The target is the ESX secretion-associated protein EspG from Aldersonia, possibly a single domain of it.

Target sequence: MNWTFTPDQFVYAWEVADADRMPYPLSVRPSARTEDERAEHLRELAPWRAGTVDAELQVALGLLARAPIRLTAFGTDGPARVRILGAASGPTATVVGQSAGEPGELSLWLGKRAELVAQFVTQLPERPTGREQRRAAPFDEVQREPSMLTSPTTATESKHIRRVLRQPKTGVGYLLAELQLESHAPPVERSLSWVDVTDDGRYLVRPGDRVELIPAAREVVITELQKLLAKAA

Starting nanobody (VHH), numbered sequentially along the chain: QVQLQESGGGLVQPGGSLRLSCAASGTSYKMYFMGWYRQAPGKERELVASITLLDLKHYAESVEGRFTISRDNVKNTLYLQMNSLKPEDTAMYYCRDRLTNSWGQGTQVTVSS

Computed backbone of the complex, before any changes:
């Protein structure tokens, strides 16, 4: 199921979720600047909310507010901001993306947990696959110049990764999986970065003791996000 | 293993400023994906600001325009500059390495007249 919202519509619908804040990474503000304007906008939107917010939309908003499995994309695509939230509980998933502009409209999808990652990735701006092959190198070497004691093969890999990451970018962001395993503990988090290199394409950057630079078509982004969710189980 | 230690909290009047610091231990440690979190009494812990190795920054809507996250990779120190402080900013503030899931012990910020 799919919905589209103006920012004012989303703020008003969001009251149904009974949450104390707008869900990260969304940036949604009402257009009203005074209490009188707010009261008028709420009065104008009341018929819309009564006709639009059904049981299924309430489920989606509840997932965005409180679901134990969450995916986030936050970053840039040229001058635009990328803001996507996926949320899932049991067999049910939702994805909300905010379009370019300020204020940007919101697109919400509700469906099956199995479709979460594919639906999430449809919200990412499309970019060509990066042209450099997959590379990995120790994290310390990626962050500083190779020493005389570094293996020639390792120095070559880290030099390639540094060179790509230093190029001009058309976009950069992070992909975050959050898993709430215990109700009173912080969620377990796993992350990737994306980097869209000017006149090249998209890469994923996987953190760890060895940093991986991964040229990434849509299918690769899906696979790597699925891995983030699987490790947290 | 990274160990994180916050400092710079305290009591401040509304409209005032504080700068929080988070020192990271480790000779080869780099701050890849760091965040500042806060927890007010009776509320859930929330992300306040985050920064990636590529300097992509995110802020909670309640602090955007007032707070600035930064890091010094030479000193392995994360900062949170907090300006135009409000009573609603009163909380325990935590530093986190989001890659390793390591937390600091927290530093108290109290905003009251």
């Amino acid at each position: 199921m799919n919905w589209t919202f103006t920012p004012d519509q989303f703020v008003y619908a969001w009251e149904v979720a009974d949450a104390d804040r707008m869900p990260y990474p969304l940036s949604v503000r009402p257009s009203a600047r005074t209490e009188d304007e707010r009261a008028e906008h709420l009065r104008e939107l009341a018929p819309w909310r009564a006709g639009t917010v059904d049981a299924e939309l309430q489920v989606a908003l509840g997932l965005l507010a409180r679901a134990p499995i969450r995916l986030t994309a936050f970053g840039t695509d040229g001058p635009a901001r990328v803001r996507i939230l996926g949320a899932a509980s049991g067999p049910t998933a939702t994805v909300v993306g905010q379009s370019a502009g300020e204020p940007g409209e919101l697109s919400l999808w509700l469906g099956k947990r199995a479709e979460l990652v594919a639906q999430f990735v449809t919200q990412l701006p499309e970019r060509p696959t990066g042209r450099e092959q997959r590379r990995a190198a120790p994290f310390d070497e990626v962050q500083r110049e190779p020493s005389m004691l570094t293996s020639p093969t390792t120095a070559t890999e880290s030099k390639h990764i540094r060179r790509v990451l230093r190029q001009p970018k058309t976009g950069v962001g992070y992909l975050l999986a959050e898993l709430q395993l215990e109700s009173h503990a912080p969620p377990v988090e796993r992350s990737l970065s994306w980097v869209d290199v000017t006149d090249d394409g998209r890469y994923l950057v996987r953190p760890g003791d060895r940093v991986e630079l991964i040229p990434a078509a849509r299918e690769v982004v899906i696979t790597e996000l699925q891995k983030l969710l699987a490790k947290a189980a | 293993q990274v160990q994180l230690q916050e400092s710079g909290g305290g009591l401040v009047q509304p409209g005032g400023s504080l700068r929080l610091s988070c020192a990271a231990s480790g000779t080869s440690y780099k701050m890849y994906f760091m965040g500042w979190y806060r927890q007010a009494p009776g509320k859930e812990r929330e992300l306040v600001a985050s920064i990636t190795l590529l300097d992509l920054k995110h802020y909670a809507e309640s602090v955007e325009g007032r707070f600035t996250i930064s890091r010094d990779n030479v000193k392995n120190t994360l900062y949170l500059q907090m300006n135009s402080l409000k009573p609603e900013d009163t909380a325990m503030y935590y530093c986190r390495d989001r890659l390793t899931n390591s937390w600091g012990q927290g530093t108290q910020v109290t905003v009251s007249s």

All structures and effects on binding described here are computed, so they are best read as plausible estimates that no measurement has tested.

The first mutant, N101Q in CDR3 of the nanobody, is predicted to boost binding over the starting design. The original asparagine only grazes target P187. Glutamine packs against V188 and forms a hydrogen bond to the backbone of E189, both in a strand of the target. It offers the same amide on a side chain one methylene longer, and that extra reach probably brings the strand within range. This mutant becomes the baseline, the best design so far, on which further substitutions are made.

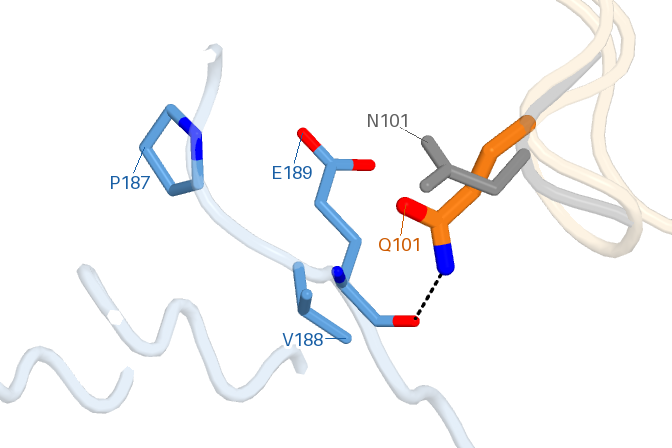
N101Q is shown beside target P187, V188 and E189, with the old side chain in gray, the new one in orange and the target's residues in blue. Each close-up shows one of several predicted models, with close polar atoms joined by dashes; a bond that most other predictions lack is treated as absent in the text.

Combining L54Y and L56T in CDR2 is predicted to diminish binding severely. In the baseline, binder L54 rests on target L165, while binder L56 lies across a strand surface formed by F74, G75, V172, G173 and Y174. The mutant cannot be placed reliably on the target, so its new contacts are unknown. Tyrosine may be too bulky for the first site, or threonine too polar for the largely hydrophobic second, and the pair does not distinguish these possibilities. Both leucines stay.

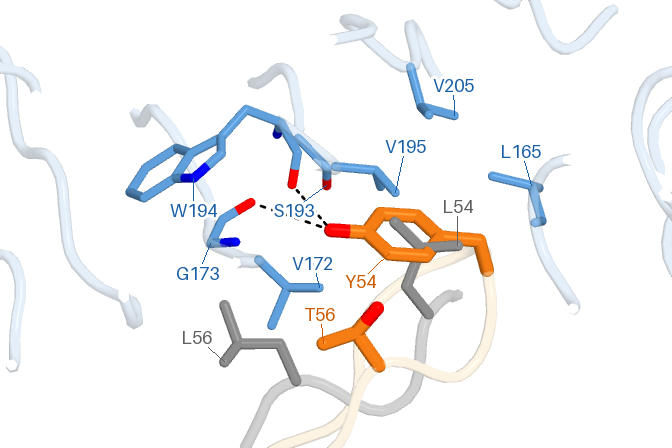
L54Y and L56T are shown with target L165, V172, G173, S193, W194, V195 and V205.

A mutant carrying T52R in CDR2 and L99Q in CDR3 is predicted to bind more weakly than the baseline. Binder T52 packs against target Y174, whereas the much longer arginine contacts S193 and hydrogen bonds to it. At position 99, leucine's packing on target P207 gives way to glutamine's faint contact with P207 and G208. The nanobody also shifts on the target: its K30 gains a salt bridge to D140, and its Y32 packs on D209 and hydrogen bonds to it, but K30 leaves F139 and F33 leaves Y174 and S191. The new polar interactions apparently fail to make up for the lost packing, although neither substitution can be blamed alone. The baseline is unchanged.

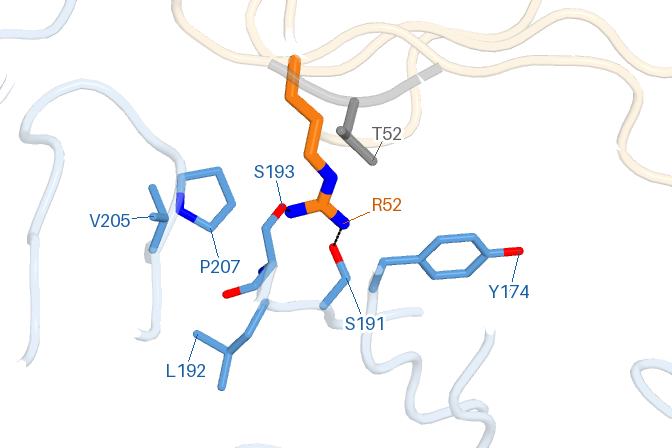
T52R is shown with target Y174, S191, L192, S193, V205 and P207.

The CDR2 substitution L53I is predicted to be highly damaging. Leucine and isoleucine both pack against F139, on a helix of the target, so the contacts do not explain the size of the effect. One possibility is that isoleucine, which branches next to the backbone, fits this part of the loop poorly despite its similar size and hydrophobicity. Leucine is retained.

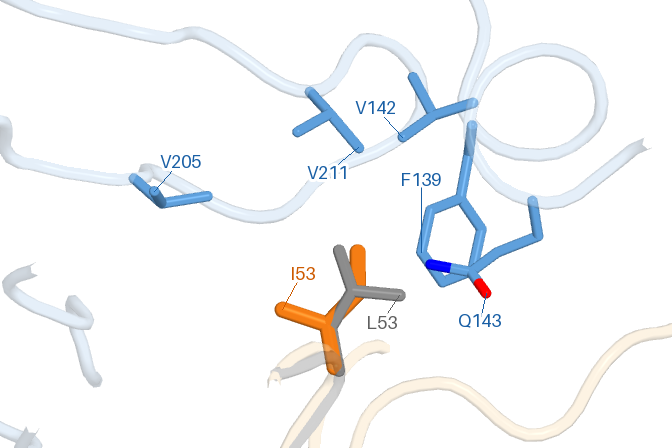
L53I is shown with target F139, V142, Q143, V205 and V211.

Together, Y32W in CDR1 and Q101K in CDR3 are predicted to diminish binding. Binder Y32 packs on target F139 and P207, and the larger tryptophan keeps these partners while also reaching V205 and V211. Lysine at 101 preserves the hydrogen bond to the target's E189 backbone but loses glutamine's packing on V188. The cost could lie in that loss or in accommodating the bulkier ring. Either way, wider hydrophobic contact at one position does not guarantee a better design, and neither substitution is kept.

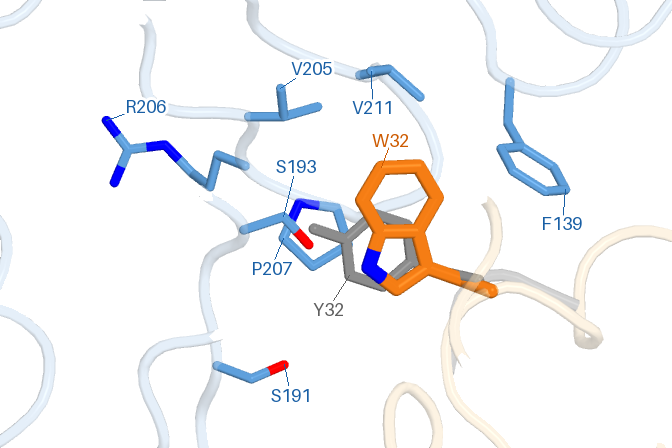
Y32W is shown with target F139, S191, S193, V205, R206, P207 and V211.

H58R, in CDR2, is predicted to be tolerated, with essentially no change in binding. Like histidine, arginine packs against the target's aromatic residues Y24 and F74. Its flat guanidinium group can lie against aromatic rings, which may let it stand in for the imidazole. With nothing gained, the baseline keeps H58.

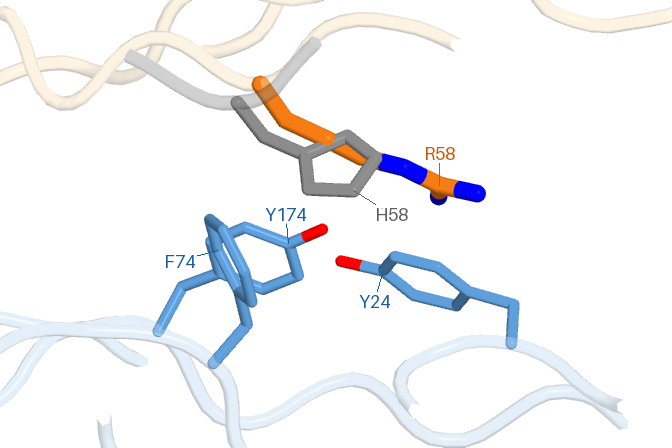
H58R is shown with target Y24, F74 and Y174.

With L99S in CDR3, the nanobody is predicted to bind more weakly. Leucine packs on P207 in a target loop, while serine makes no persistent contact with the target. A small, polar side chain seems unable to cover the nonpolar proline ring, and the substitution is dropped.

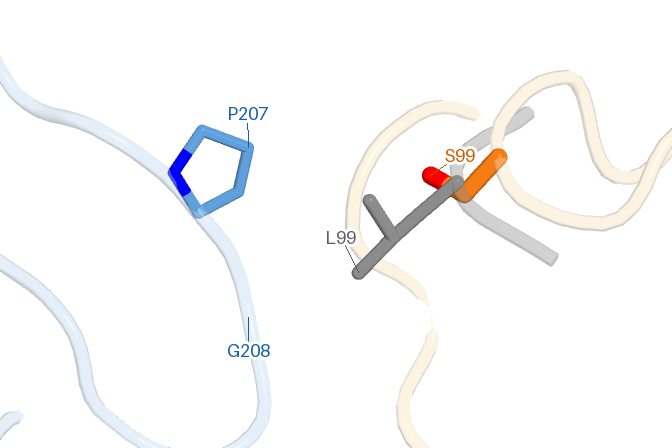
L99S is shown with target P207 and G208.

R96S, also in CDR3, is predicted to diminish binding drastically. Binder R96 forms a salt bridge with target E189, and with serine in its place the model finds no dependable arrangement of the complex. Serine has neither the charge nor the length to replace that interaction, which suggests that the arginine helps anchor the nanobody. R96 remains in the baseline.

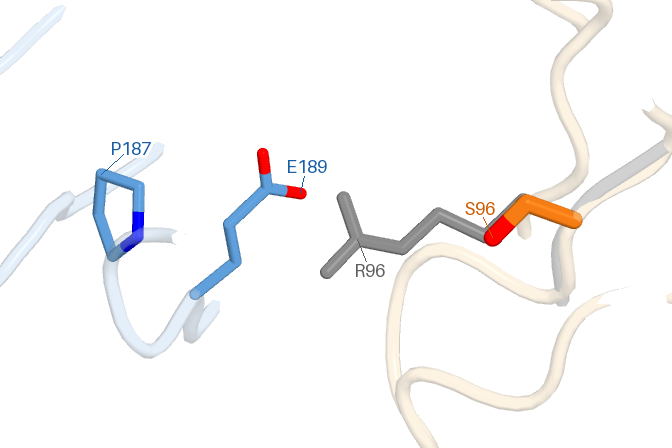
R96S is shown with target P187 and E189, with the mutant laid onto the baseline's pose.

The mutant Y32R is predicted to bind about as tightly as the baseline. Arginine keeps tyrosine's contact with target F139 and gives up the packing on P207, adding instead a hydrogen bond to the G208 backbone and a salt bridge with D209. The polar gains and the nonpolar loss appear to cancel, as might be expected where a hydrophobic patch borders an acidic loop. Y32 stays.

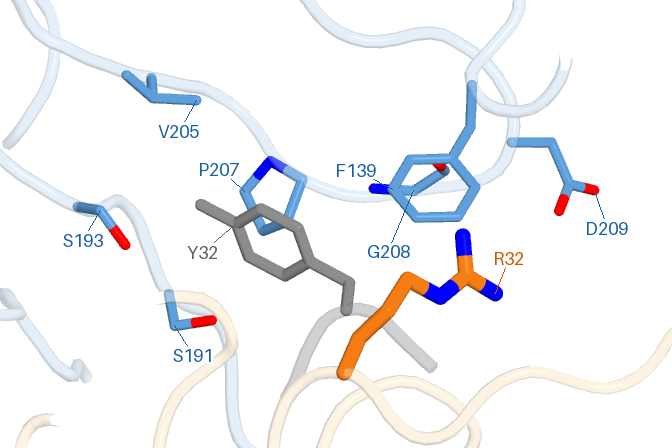
Y32R is shown with target F139, S191, S193, V205, P207, G208 and D209.

L99Y is predicted to be advantageous. Tyrosine packs on the same target residue as leucine, P207, so any gain seems to come from the quality of that contact. Aromatic rings stack well against proline, and a broad, flat face may cover it better than leucine does, a reading that also fits the poor result with serine. Y99 joins Q101 in the baseline.

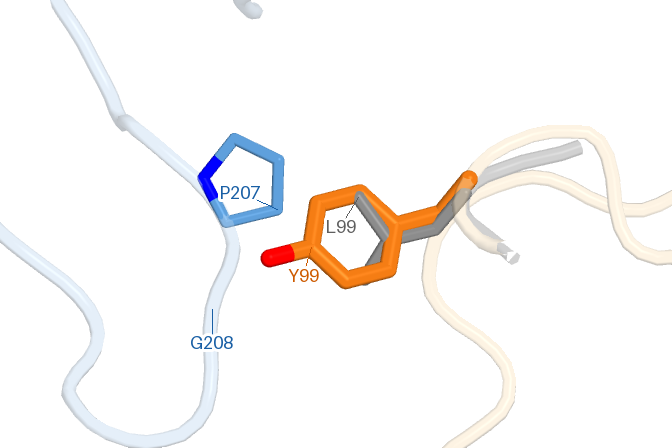
L99Y is shown with target P207 and G208.

The CDR2 double mutant with L53F and H58Y is predicted to bind more tightly. Where L53 packs only on target F139, phenylalanine extends to V205 and P207, and its backbone hydrogen bonds to Q143. Tyrosine at 58 keeps histidine's partners, target Y24 and F74. Elsewhere, binder Y32 gains a hydrogen bond to the D209 backbone, framework residues L47 and E61 come to rest on target Y24 and R29, respectively, and binder Q101 loses its packing on V188. Fuller coverage of the hydrophobic patch by F53 and better ring packing by Y58 are both plausible, but their contributions cannot be separated. Both substitutions enter the baseline.

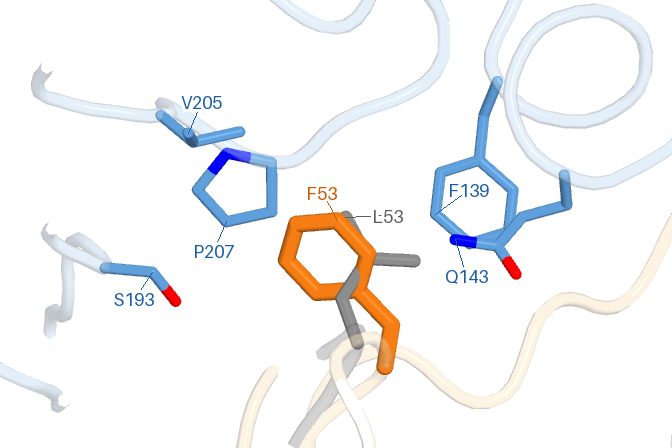
L53F is shown with target F139, Q143, S193, V205 and P207.

Pairing Y32G in CDR1 with L54I in CDR2 is predicted to be severely damaging. In this baseline, binder Y32 packs on target F139, P207 and G208 and hydrogen bonds to the backbones of G208 and D209. Glycine retains only a glancing contact with F139. At 54, isoleucine packs on target V172, where leucine lightly touches L165, V172, S193 and V195. Binder Y99 gains contact with G208 and Q101 regains V188, yet these do not rescue the mutant. Removing the well-connected tyrosine side chain is the likelier cause, though L54I may contribute. Neither substitution is carried forward.

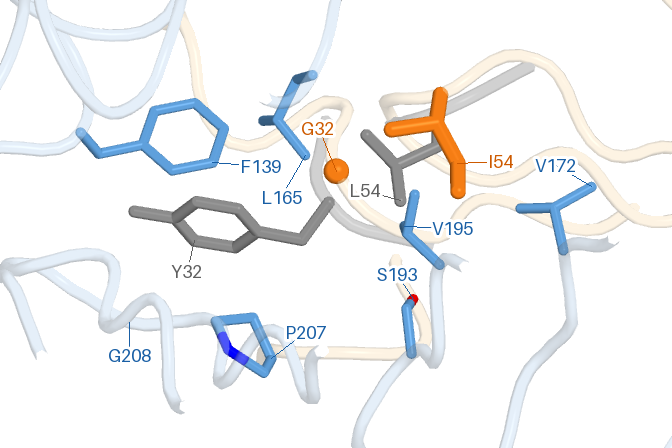
Y32G and L54I are shown with target F139, L165, V172, S193, V195, P207 and G208.

Y58L is predicted to diminish binding. Leucine still packs on target Y24 and F74, as tyrosine does, and even adds Y174, so no lost partner accounts for the result. A branched aliphatic side chain may simply match these aromatic surfaces less well than a flat ring. The baseline keeps tyrosine.

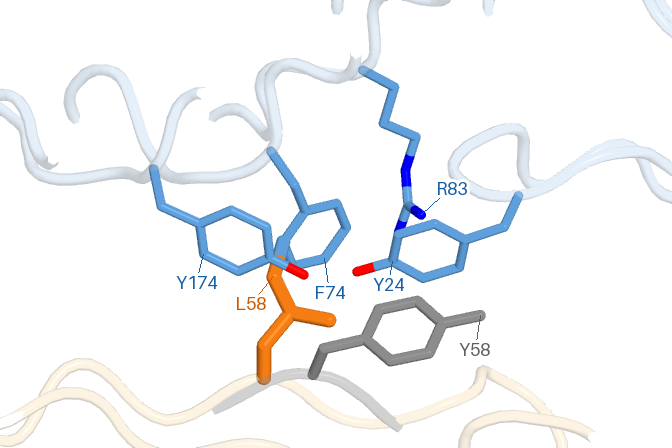
Y58L is shown with target Y24, F74, R83 and Y174.

At the same position, Y58M is predicted to bind more weakly than the baseline. Methionine preserves the contacts with target Y24 and F74, and binder E61 picks up a contact with S27. Taken with the leucine result, this suggests that hydrophobicity alone is insufficient here and that a planar group matters. Y58 is again retained.

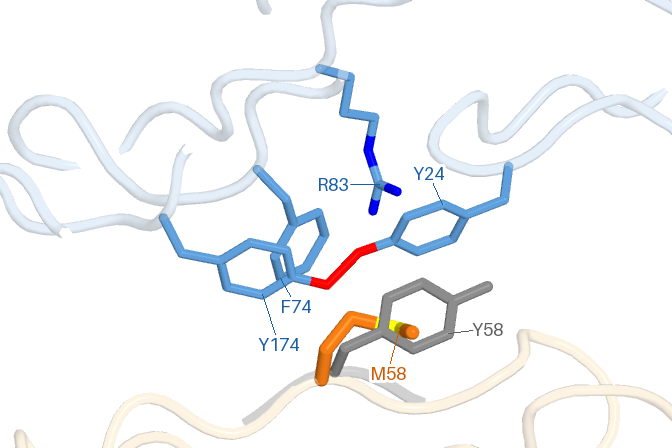
Y58M is shown with target Y24, F74, R83 and Y174.

The CDR2 substitution L56V is predicted to boost binding. Valine keeps leucine's packing on target F74, V172, G173 and Y174 but no longer touches G75. The hydrogen bonds from binder Y32 to the D209 backbone and from the binder F53 backbone to Q143 also disappear, so the contacts offer no obvious reason for the gain. A shorter, less flexible side chain may sit more easily against the strands. Threonine has a similar shape, but it is polar and appears only alongside L54Y, so that mutant says little about the fit. V56 is added to the baseline.

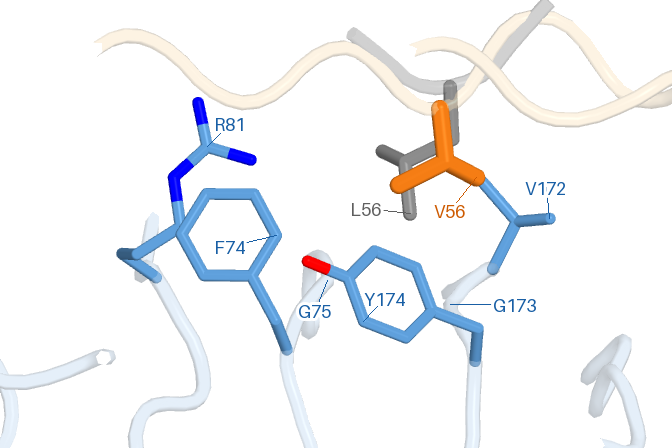
L56V is shown with target F74, G75, R81, V172, G173 and Y174.

Y99H is predicted to leave binding essentially unchanged. Histidine packs on target P207 just as tyrosine does, which supports the idea that a flat ring suits the proline and that the phenol itself is not required. The baseline keeps Y99.

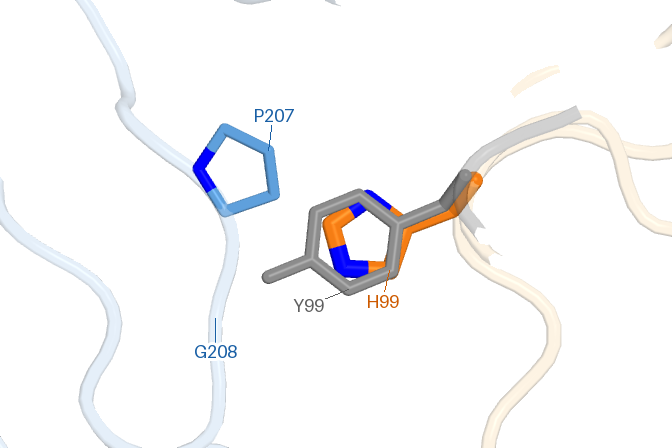
Y99H is shown with target P207 and G208.

Y58F is predicted to be tolerated, neither helping nor harming binding appreciably. Phenylalanine packs on the same target residues, Y24 and F74. The tyrosine hydroxyl therefore seems dispensable, while the weaker predictions for leucine and methionine point to the ring as the useful feature. Y58 stays.

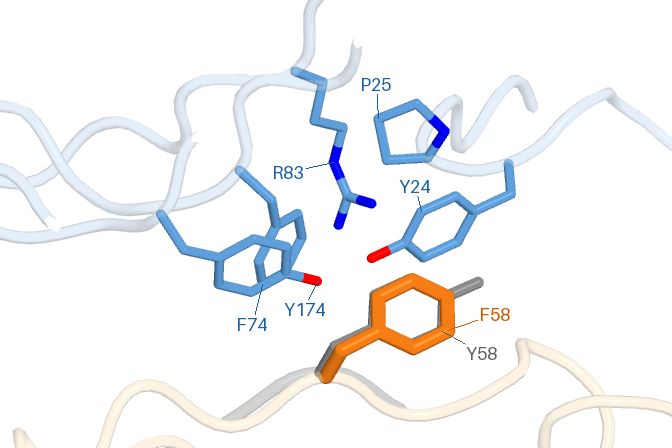
Y58F is shown with target Y24, P25, F74, R83 and Y174.

The best design overall carries L53F, L56V, H58Y, L99Y and N101Q. It is predicted to bind far more tightly than the starting nanobody, and its interface is modelled with confidence.

Final sequence: QVQLQESGGGLVQPGGSLRLSCAASGTSYKMYFMGWYRQAPGKERELVASITFLDVKYYAESVEGRFTISRDNVKNTLYLQMNSLKPEDTAMYYCRDRYTQSWGQGTQVTVSS

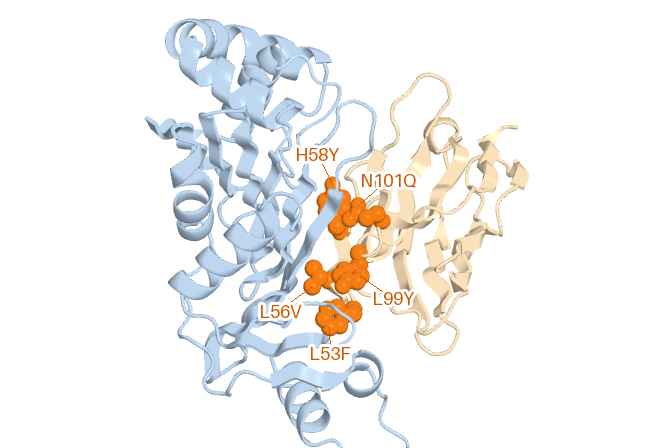
The whole final complex is shown with the target in pale blue, the nanobody in pale orange and the side chains that differ from the start as orange spheres.

On this target, the predictions favor a binder that covers two nonpolar surfaces and pairs a positive charge with E189. The first surface, around target F139, V205 and P207, suits aromatic side chains at binder positions 32, 53 and 99. Tyrosine or arginine serves at 32, where either can also engage the neighboring loop, and tyrosine or histidine serves at 99. Phenylalanine at 53 is supported only in combination with Y58. The second surface, formed by target Y24, F74 and V172 to Y174, favors a compact hydrophobic valine at binder position 56 and a planar side chain at 58, ideally tyrosine or phenylalanine, with binder F33, T52 and L54 supplying further packing. At target E189, the final model has salt bridges from binder R96 and R98, and glutamine at 101 reaches the strand's backbone.

The predictions argue against serine at binder position 96 or 99, isoleucine at 53, and leucine or methionine at 58. They also disfavor the pairs L54Y with L56T, T52R with L99Q, Y32W with Q101K, and Y32G with L54I, without showing which member is responsible. Throughout, they appear to reward a side chain's fit to its patch more consistently than the mere addition of contacts.